# Designing a minibinder against Rv0793

The target is the putative monooxygenase Rv0793 from Actinomycetes.

Target sequence: MTSPVAVIARFMPRPDARSALRALLDAMITPTRAEDGCRSYDLYESADGGELVLFERYRSRIALDEHRGSPHYLNYRAQVGELLTRPVAVTVLAPLDEASA

Starting binder sequence: MTKEEALELFKEAIEEYRKEGFEVFFVKEKLLSEDFLHLAFFAKRPGSEDYVYIVFVWNKGILTVYIFERGEENDDYG

The two are predicted to dock like this:
Amino acid sequence: MTSPVAVIARFMPRPDARSALRALLDAMITPTRAEDGCRSYDLYESADGGELVLFERYRSRIALDEHRGSPHYLNYRAQVGELLTRPVAVTVLAPLDEASA
Amino acid sequence: MTKEEALELFKEAIEEYRKEGFEVFFVKEKLLSEDFLHLAFFAKRPGSEDYVYIVFVWNKGILTVYIFERGEENDDYG
């Protein structure tokens, strides 16, 4: 319950939905970073421009679960699937050697 | 349903989990606007590492209940 967790989420947007996906993910940033349990929430684009990637860090699995039940997350979840060519690729990570934050 | 009815159902859900032997923790009640209420708690059996997370969202008279179990680690949406 108390171990830090990280998440990598990879998004493959439909070509006609890139701007909509970007806007949806942009709207997640401030509210997620305001969660007590969020250590970082950073959005990237792959070097070839084909994917958007979130790298997220939470103080605990409880904090990650709280994120996934948050109002901003639930709103995002209702909209994101239709913007993608495939489901979001999510990997939950346990840190082995991570700078403290 | 009304905000008051949603709050009553939330409290009843907590009571039912406790009656079934669960430890209830990190109870949160947040009114986000006059029409939007976000309520949540975790529940686990004593000595277990497994827990459930229960979220009630009341929005413009409609109550939706989400139940997240620890064994559901894949999240299709990030």
């Amino acid at each position: 319950m108390t171990s830090p967790v990280a998440v990598i989420a990879r998004f493959m947007p439909r070509p006609d939905a890139r701007s909509a996906l970007r806007a949806l993910l942009d709207a997640m940033i401030t509210p997620t970073r305001a969660e007590d349990g969020c250590r970082s929430y950073d959005l990237y684009e792959s070097a070839d421009g084909g994917e958007l990637v979130l790298f997220e860090r939470y103080r605990s699995r409880i904090a990650l679960d709280e994120h996934r039940g948050s109002p901003h997350y639930l709103n995002y979840r209702a909209q994101v699937g239709e913007l993608l060519t495939r489901p979001v690729a999510v990997t939950v990570l346990a840190p082995l050697d991570e700078a403290s934050a | 349903m009304t905000k008051e009815e949603a709050l009553e159902l939330f409290k009843e859900a907590i009571e039912e989990y406790r009656k079934e032997g669960f430890e209830v923790f990190f109870v949160k009640e947040k009114l986000l606007s006059e029409d939007f209420l976000h309520l949540a708690f975790f529940a686990k059996r004593p000595g277990s590492e497994d827990y459930v997370y229960i979220v009630f969202v009341w929005n413009k008279g409609i109550l939706t209940v989400y139940i997240f179990e620890r064994g559901e680690e894949n999240d299709d949406y990030g």

All structures and binding effects described here are computed predictions, not experimental measurements.

## Round 1: K30E+F68M

Binder Lys30 has no lasting contact with the target, while Phe68 rests against target Gly69. Under K30E+F68M, the interaction is predicted to be disfavoured, and the starting design is kept. The variant cannot be placed reliably on the target, so contacts cannot show which substitution is responsible.

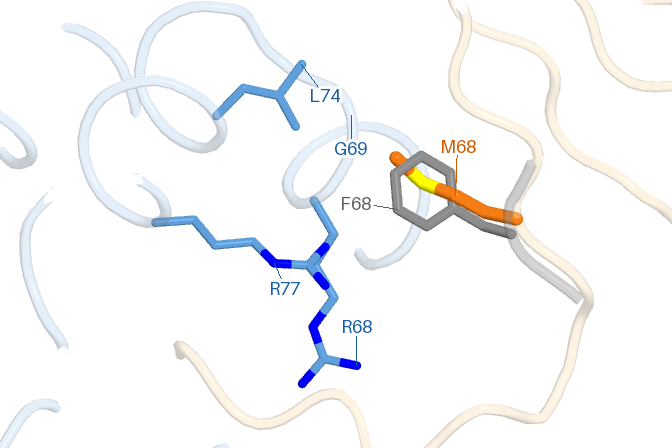
F68M near target Arg68, Gly69, Leu74 and Arg77, with the old side chain in gray, the new one in orange and target residues in blue. Dashes in these pictures mark polar contacts in a single prediction; the discussion ignores those that don't recur across predictions.

## Round 2: F26R

Phe26, in a binder loop, lies against target Ile62. In the model, F26R seems to bind more strongly than the starting design, and it is carried forward. Arg26 keeps the Ile62 contact and adds a salt bridge to target Glu66, although binder Asp75 loses its hold on target Arg68. Arginine probably suits this spot because its hydrocarbon stem can cover the isoleucine while its charged tip reaches the acid.

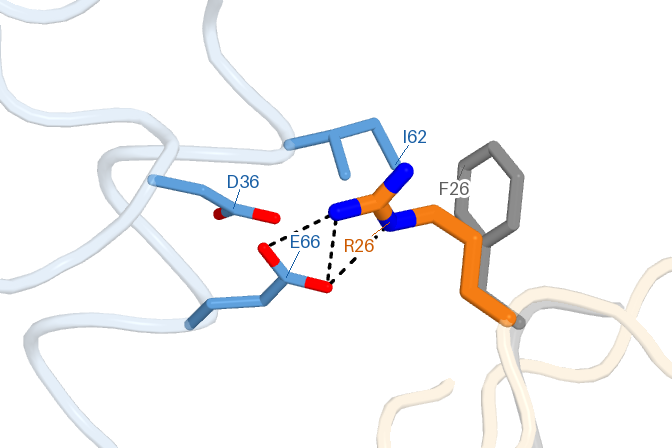
F26R with target Asp36, Ile62 and Glu66.

## Round 3: H38Y

His38, on the binder's third strand, hydrogen-bonds to the backbone of target Gly69 and contacts Ser70 and Pro71. Swapped into the best design so far, H38Y impairs predicted binding and is dropped. Tyr38 makes the same contacts, so they do not explain the loss.

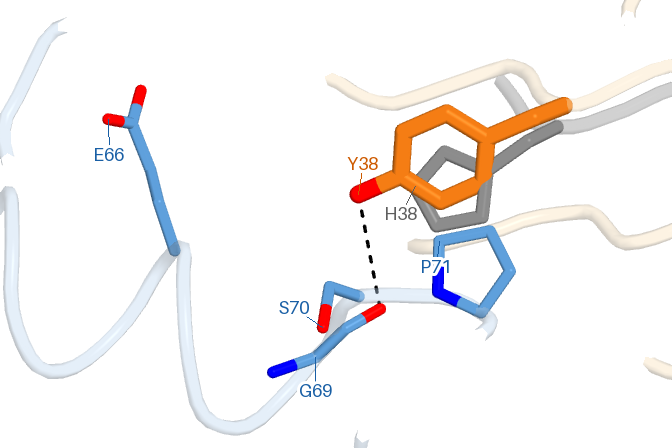
H38Y with target Glu66, Gly69, Ser70 and Pro71.

## Round 4: L32D+F42A

Binder Leu32 leans on target Pro71, and binder Phe42 covers Ile62, Asp65 and Glu66 on a target helix. If L32D+F42A is introduced, the computed verdict is severe impairment, so neither substitution is kept. No dependable bound arrangement emerges. Charging one hydrophobic side chain and truncating another plausibly removes useful nonpolar contact, though their effects cannot be separated.

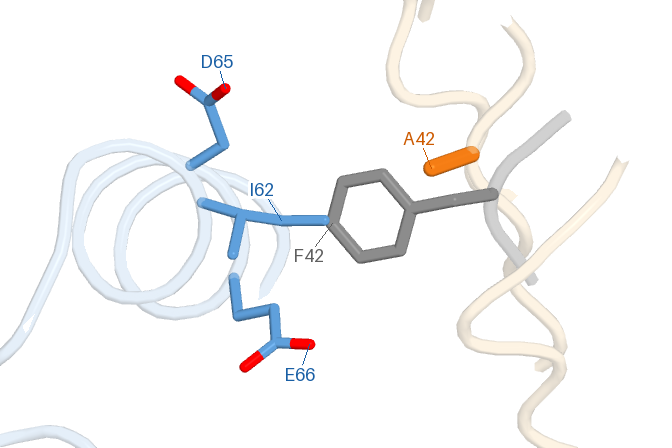
F42A with target Ile62, Asp65 and Glu66.

## Round 5: E73D

Glu73, in the binder's C-terminal tail, only grazes target Val92. When introduced into this binder, E73D has essentially no effect on predicted binding and is not adopted. Asp73 finds no regular partner, while binder Asp75 regains its salt bridge to target Arg68. Position 73 appears to contribute little in this setting.

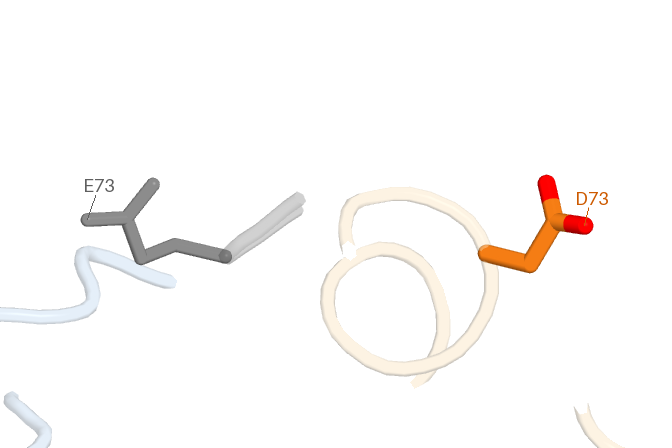
E73D, with the old binder laid onto the new pose and no target residue close enough to draw.

## Round 6: Y53F

Tyr53, on the binder's fourth strand, sits against target Asp65 and Glu66. Under Y53F, the modelled interaction is about unchanged, and tyrosine stays. Phe53 touches the same residues, suggesting that the ring supplies the contact and the hydroxyl adds little.

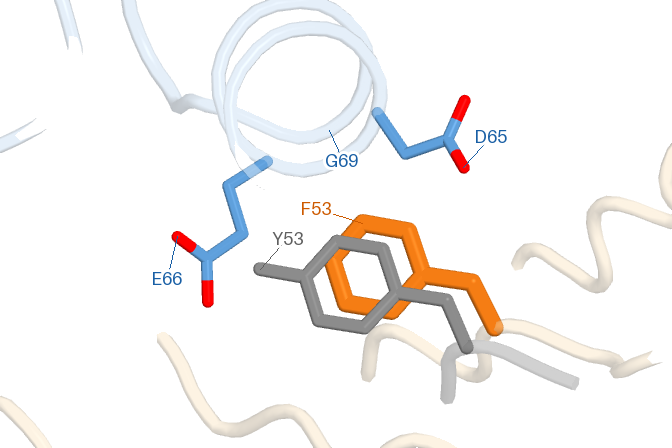
Y53F with target Asp65, Glu66 and Gly69.

## Round 7: V55E+D75N+D76L

Binder Val55 and Asp75 brush target Gly69 and Tyr73 respectively, while binder Asp76 forms a salt bridge with target Arg68 and contacts Val90. The variant is predicted to bind much less strongly than the best design so far and is discarded. Its placement is uncertain. A charge at strand position 55 or the removal of the tail acids could be responsible.

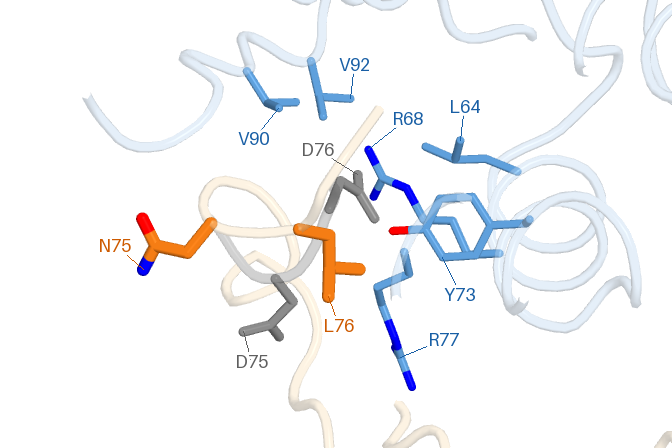
D75N+D76L with target residues including Arg68, Tyr73, Arg77 and Val90.

## Round 8: E73D+D76Y

Binder Glu73 skims target Val92, and binder Asp76 engages target Arg68 and Val90. Swapped into the best design so far, E73D+D76Y greatly boosts predicted binding, and both substitutions are carried forward.

Tyr76 nestles among target Val7, Glu56, Leu64, His67, Arg68, Tyr73 and Val90, hydrogen-bonding to Glu56 and His67. Binder Asp73 forms salt bridges with target Arg61 and Arg68 and contacts Val92. Binder Phe68 now also meets target Arg68, and binder Tyr77 reaches target Leu84 and Pro87. Tyrosine at 76 probably fills a pocket that rewards both a ring and a polar tip. Since E73D alone is neutral, the gain appears to need D76Y, although the two may cooperate.

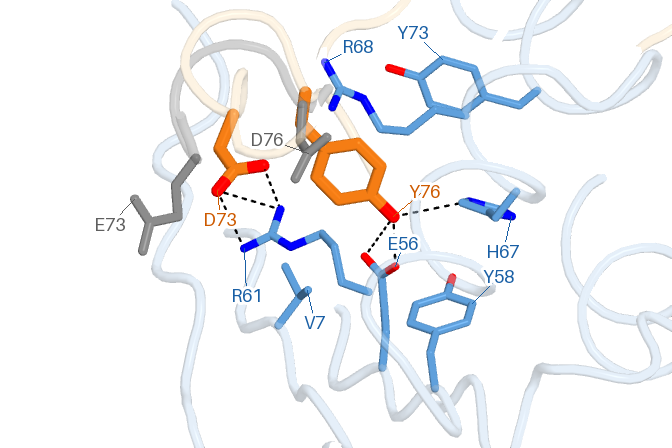
E73D+D76Y with target residues including Val7, Glu56, Arg61, His67 and Arg68.

## Round 9: R26H

Binder Arg26 forms a salt bridge with target Glu66. If R26H is introduced, the predicted result is a large loss of binding, so arginine remains. His26 makes only glancing contact with target Ile62 and Glu66. The tail also loosens, with binder Asp75 leaving target Arg77 and binder Tyr77 leaving target Leu84 and Pro87. Histidine, shorter and mostly uncharged, probably cannot replace the ion pair.

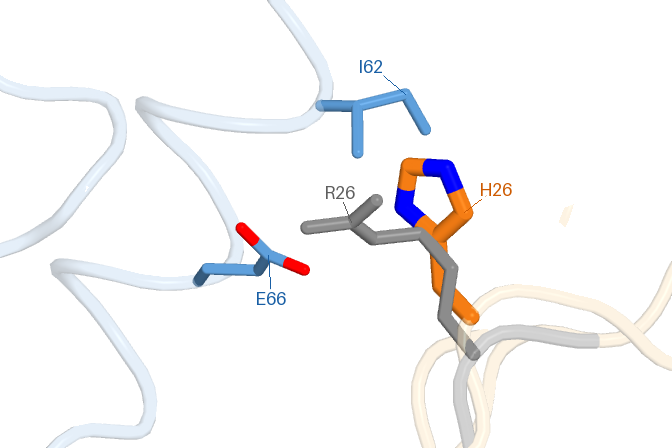
R26H with target Ile62 and Glu66.

## Round 10: A13K+Y76D

Ala13, in the binder's helix, has no persistent target contact, whereas Tyr76 fills the pocket by target Glu56 and His67. When introduced, A13K+Y76D impairs modelled binding and is set aside. Lys13 finds no partner, Asp76 merely grazes target Val90, and binder Phe68 and Tyr77 lose their round 8 gains. The emptied pocket is the likelier cause, though this pair does not isolate it.

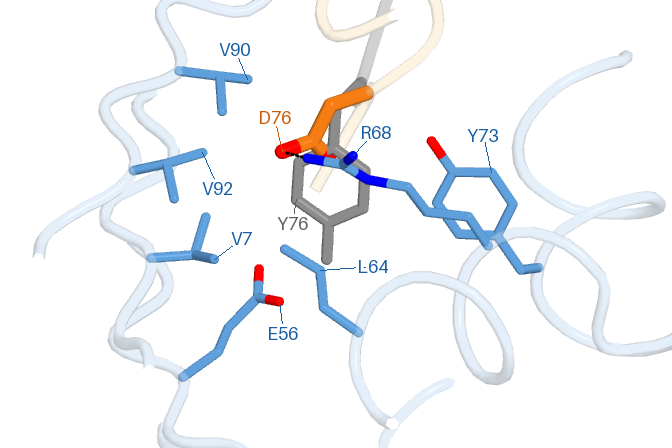
Y76D with target residues including Val7, Glu56, Leu64 and Val90.

## Round 11: D73E

Binder Asp73 pairs with target Arg61 and Arg68 and touches Val92. Under D73E, the interaction is predicted to be disfavoured, so aspartate is retained. Glu73 keeps only the Val92 contact. Binder Asp75 also parts from target Arg77, and binder Tyr77 from target Val80 and Leu84. An exchange that is neutral in round 5 now matters, perhaps because Tyr76 holds the tail where the shorter acid fits the arginines better.

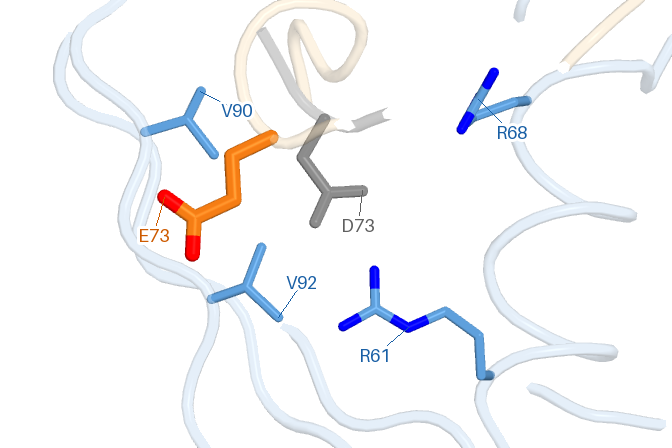
D73E with target Arg61, Arg68, Val90 and Val92.

## Round 12: Y76D+Y77L+G78D

Binder Tyr76 occupies the pocket. Its neighbour Tyr77 lies against target Arg77, Val80, Leu84, Pro87 and Val88, with its backbone hydrogen-bonded to target Tyr73 and Tyr76. The backbone of binder Gly78 bonds to target Tyr41 and His67. In the model, this variant seems to bind less strongly than the best design so far, and it is dropped.

The backbones of Asp76 and Leu77 now bond to target Arg77 and Arg68 respectively. Asp78 contacts target Ala9, hydrogen-bonds to target Tyr73 and Tyr76 and pairs with Arg77, but sits near the like-charged Glu56. These polar links apparently fail to repay the lost aromatic contacts.

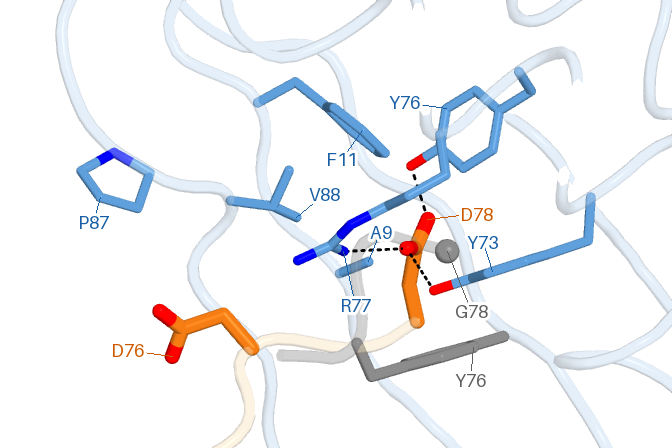
Y76D+G78D with target residues including Ala9, Tyr73, Tyr76 and Arg77.

## Round 13: Y76N

Binder Tyr76 contacts the pocket walls and hydrogen-bonds to target Glu56 and His67. Swapped into the best design so far, Y76N sharply impairs predicted binding and is rejected. Asn76 only brushes target Val88 and Val90, and binder Phe68, Asp75 and Tyr77 each give up some contact. This single substitution isolates the value of Tyr76: a small polar side chain probably cannot fill the pocket or reach its hydrogen-bonding partners.

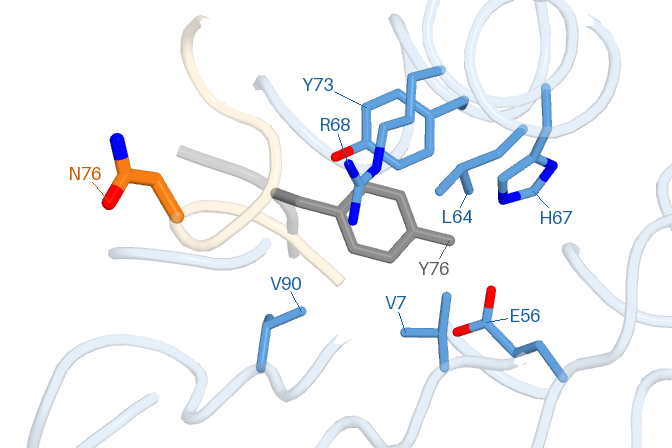
Y76N with target residues including Val7, Glu56, His67 and Val90.

## Round 14: Y66R+F68V

On the binder's fifth strand, Tyr66 meets target Leu74, and Phe68 covers target Arg68 and Gly69. If Y66R+F68V is introduced, the computed verdict is impairment, so both rings stay. Arg66 still reaches Leu74, but Val68 touches only the target arginine. Reduced coverage of Gly69 may matter, as may placing a charge beside a leucine.

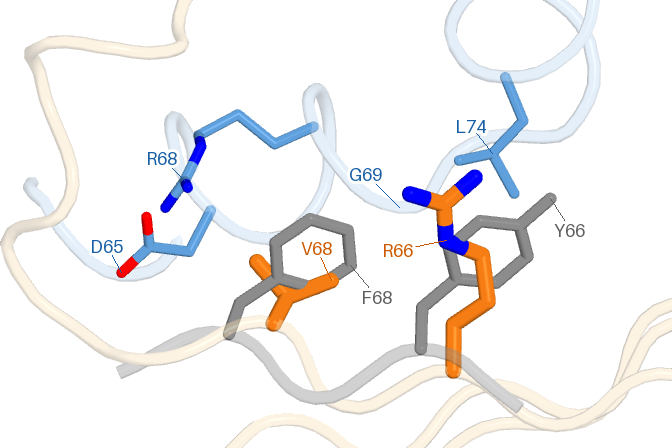
Y66R+F68V with target Asp65, Arg68, Gly69 and Leu74.

## Round 15: F42Y

Binder Phe42 rests on target Ile62 and Glu66. When introduced into this binder, F42Y greatly impairs predicted binding and is not kept. Tyr42 preserves those contacts and adds hydrogen bonds to Glu66 and the Ile62 backbone, while binder Phe25 loses touch with Ile62. The contacts hardly explain so large a loss, though the hydroxyl may crowd the site or be costly to remove from water.

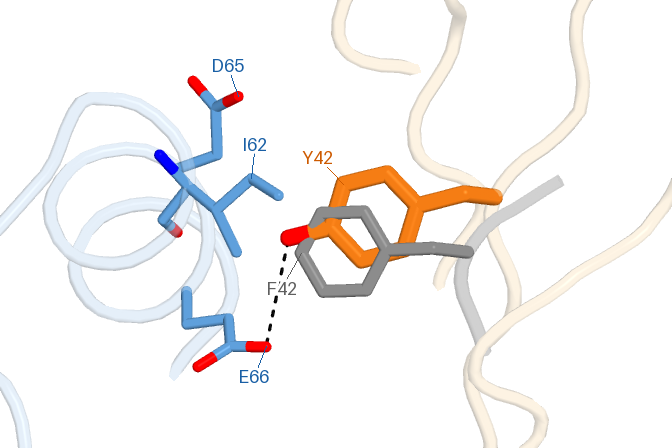
F42Y with target Ile62, Asp65 and Glu66.

## Round 16: R70Q+D73Y+D75G

Binder Arg70 lies against target Arg61, Asp73 pairs with target Arg61 and Arg68, and Asp75 pairs with target Arg77. Under this variant, the modelled interaction is strongly disfavoured, and none of the substitutions is adopted. Gln70 and Gly75 make no lasting contact, while binder Tyr73 touches Arg61 and Arg68 and hydrogen-bonds to the former. Binder Tyr76 loses target Val7 and Glu56, suggesting that the original loop residues, perhaps through their salt bridges, help to seat it.

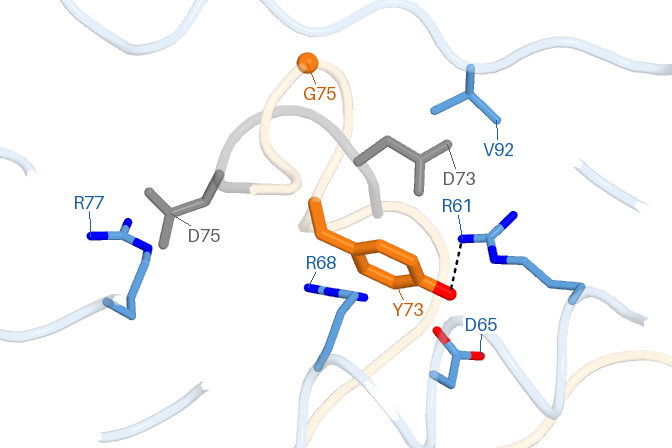
D73Y+D75G with target residues including Arg61, Arg68 and Arg77.

## Round 17: N59K+E69Y+E72D

Binder Asn59 has no regular target partner, Glu69 grazes target Arg68, and the backbone of binder Glu72 hydrogen-bonds to that arginine. The variant is predicted to bind more strongly than the best design so far, and all three substitutions are carried forward. Each new residue repeats its predecessor's contact pattern, and binder Phe36 leaves target Pro71. The contacts neither explain the gain nor single out a substitution.

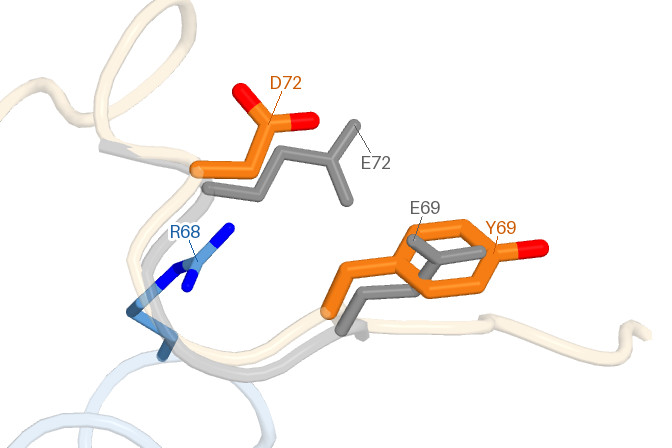
E69Y+E72D with target Arg68.

## Round 18: R26V+R70V+D75N

Binder Arg26 engages target Ile62 and Glu66, Arg70 skims target Arg61 and Asp65, and Asp75 pairs with target Arg77. Swapped into the best design so far, these substitutions severely impair predicted binding and are discarded. No reliable complex results. Removing the charges behind the salt bridges at 26 and 75 is a plausible cause.

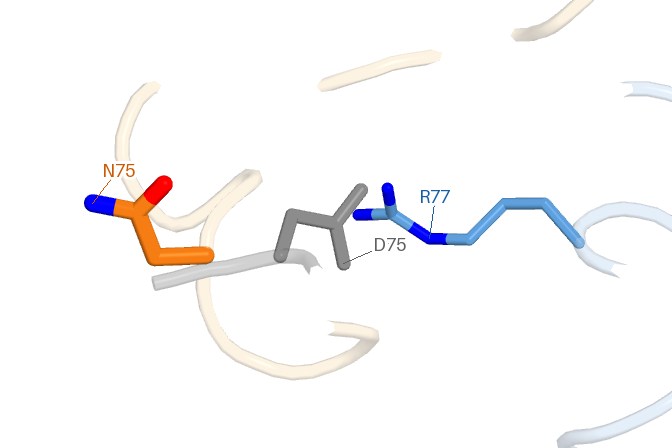
D75N with target Arg77.

## Round 19: Y53F+Y76D+Y77F

Binder Tyr53 contacts target Asp65 and Glu66, binder Tyr76 fills the pocket, and binder Tyr77 covers the patch around target Val80 and Pro87. If Y53F+Y76D+Y77F is introduced, the predicted verdict is a large impairment, and the tyrosines are retained.

Phe53 keeps its contacts, but Asp76 and Phe77 touch the target only lightly, and binder Gly78 loses its bond to target Tyr41. New contacts from binder Phe42 to target Asp65 and from binder Asp73 to target Arg68 do not compensate. Given rounds 6 and 13, the tail substitutions are the likely cause.

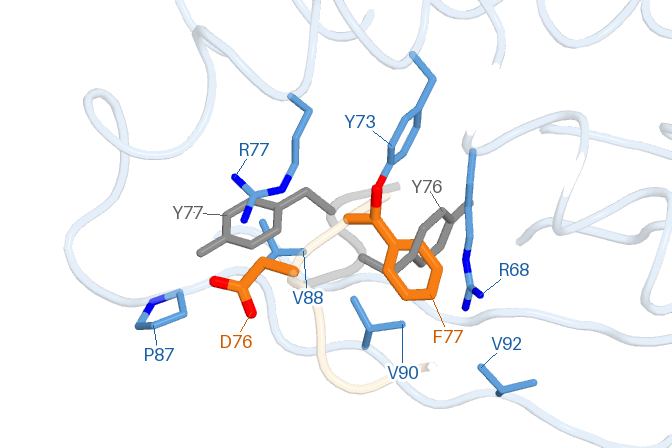
Y76D+Y77F with target residues including Tyr73, Arg77, Val88 and Val90.

## What the target wants from a binder

The best design overall comes from round 17. It carries F26R+N59K+E69Y+E72D+E73D+D76Y and is predicted to bind far better than the starting design.

Final sequence: MTKEEALELFKEAIEEYRKEGFEVFRVKEKLLSEDFLHLAFFAKRPGSEDYVYIVFVWKKGILTVYIFYRGDDNDYYG

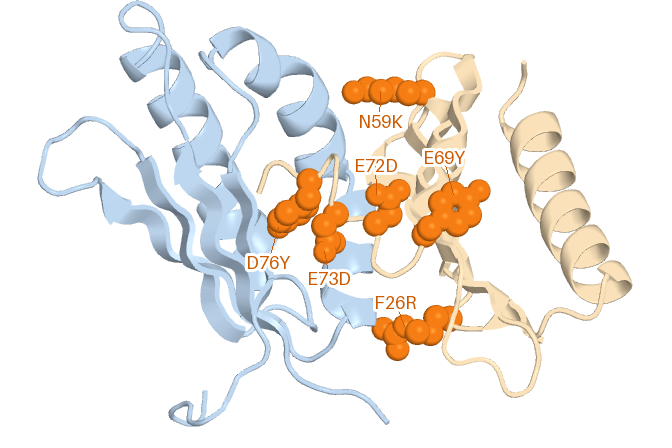
The final complex, with the target in pale blue, the binder in pale orange and side chains that differ from the start as orange spheres.

The predictions favour a binder tail anchored by tyrosine at position 76, whose ring fills a partly nonpolar pocket while its hydroxyl can bond to target Glu56 and His67. With that anchor present, aspartate does better than glutamate at 73, near target Arg61 and Arg68. The favoured tail also has Asp75 facing target Arg77, Tyr77 on a hydrophobic patch and Gly78 making backbone hydrogen bonds, although none of these is tested alone.

Along the target helix bearing Ile62 and Glu66, the predictions favour arginine at binder position 26, phenylalanine at 42 and either tyrosine or phenylalanine at 53. Near target Gly69, Pro71 and Leu74, they favour histidine over tyrosine at 38 and, on the evidence of paired substitutions, keeping binder Leu32, Tyr66 and Phe68.

They disfavour small polar residues at 76, histidine at 26, an added hydroxyl at 42, and combinations that strip away salt bridges or hydrophobic contacts. Extra hydrogen bonds alone do not guarantee better predicted binding, and a substitution that is neutral in one design can matter once a neighbour changes.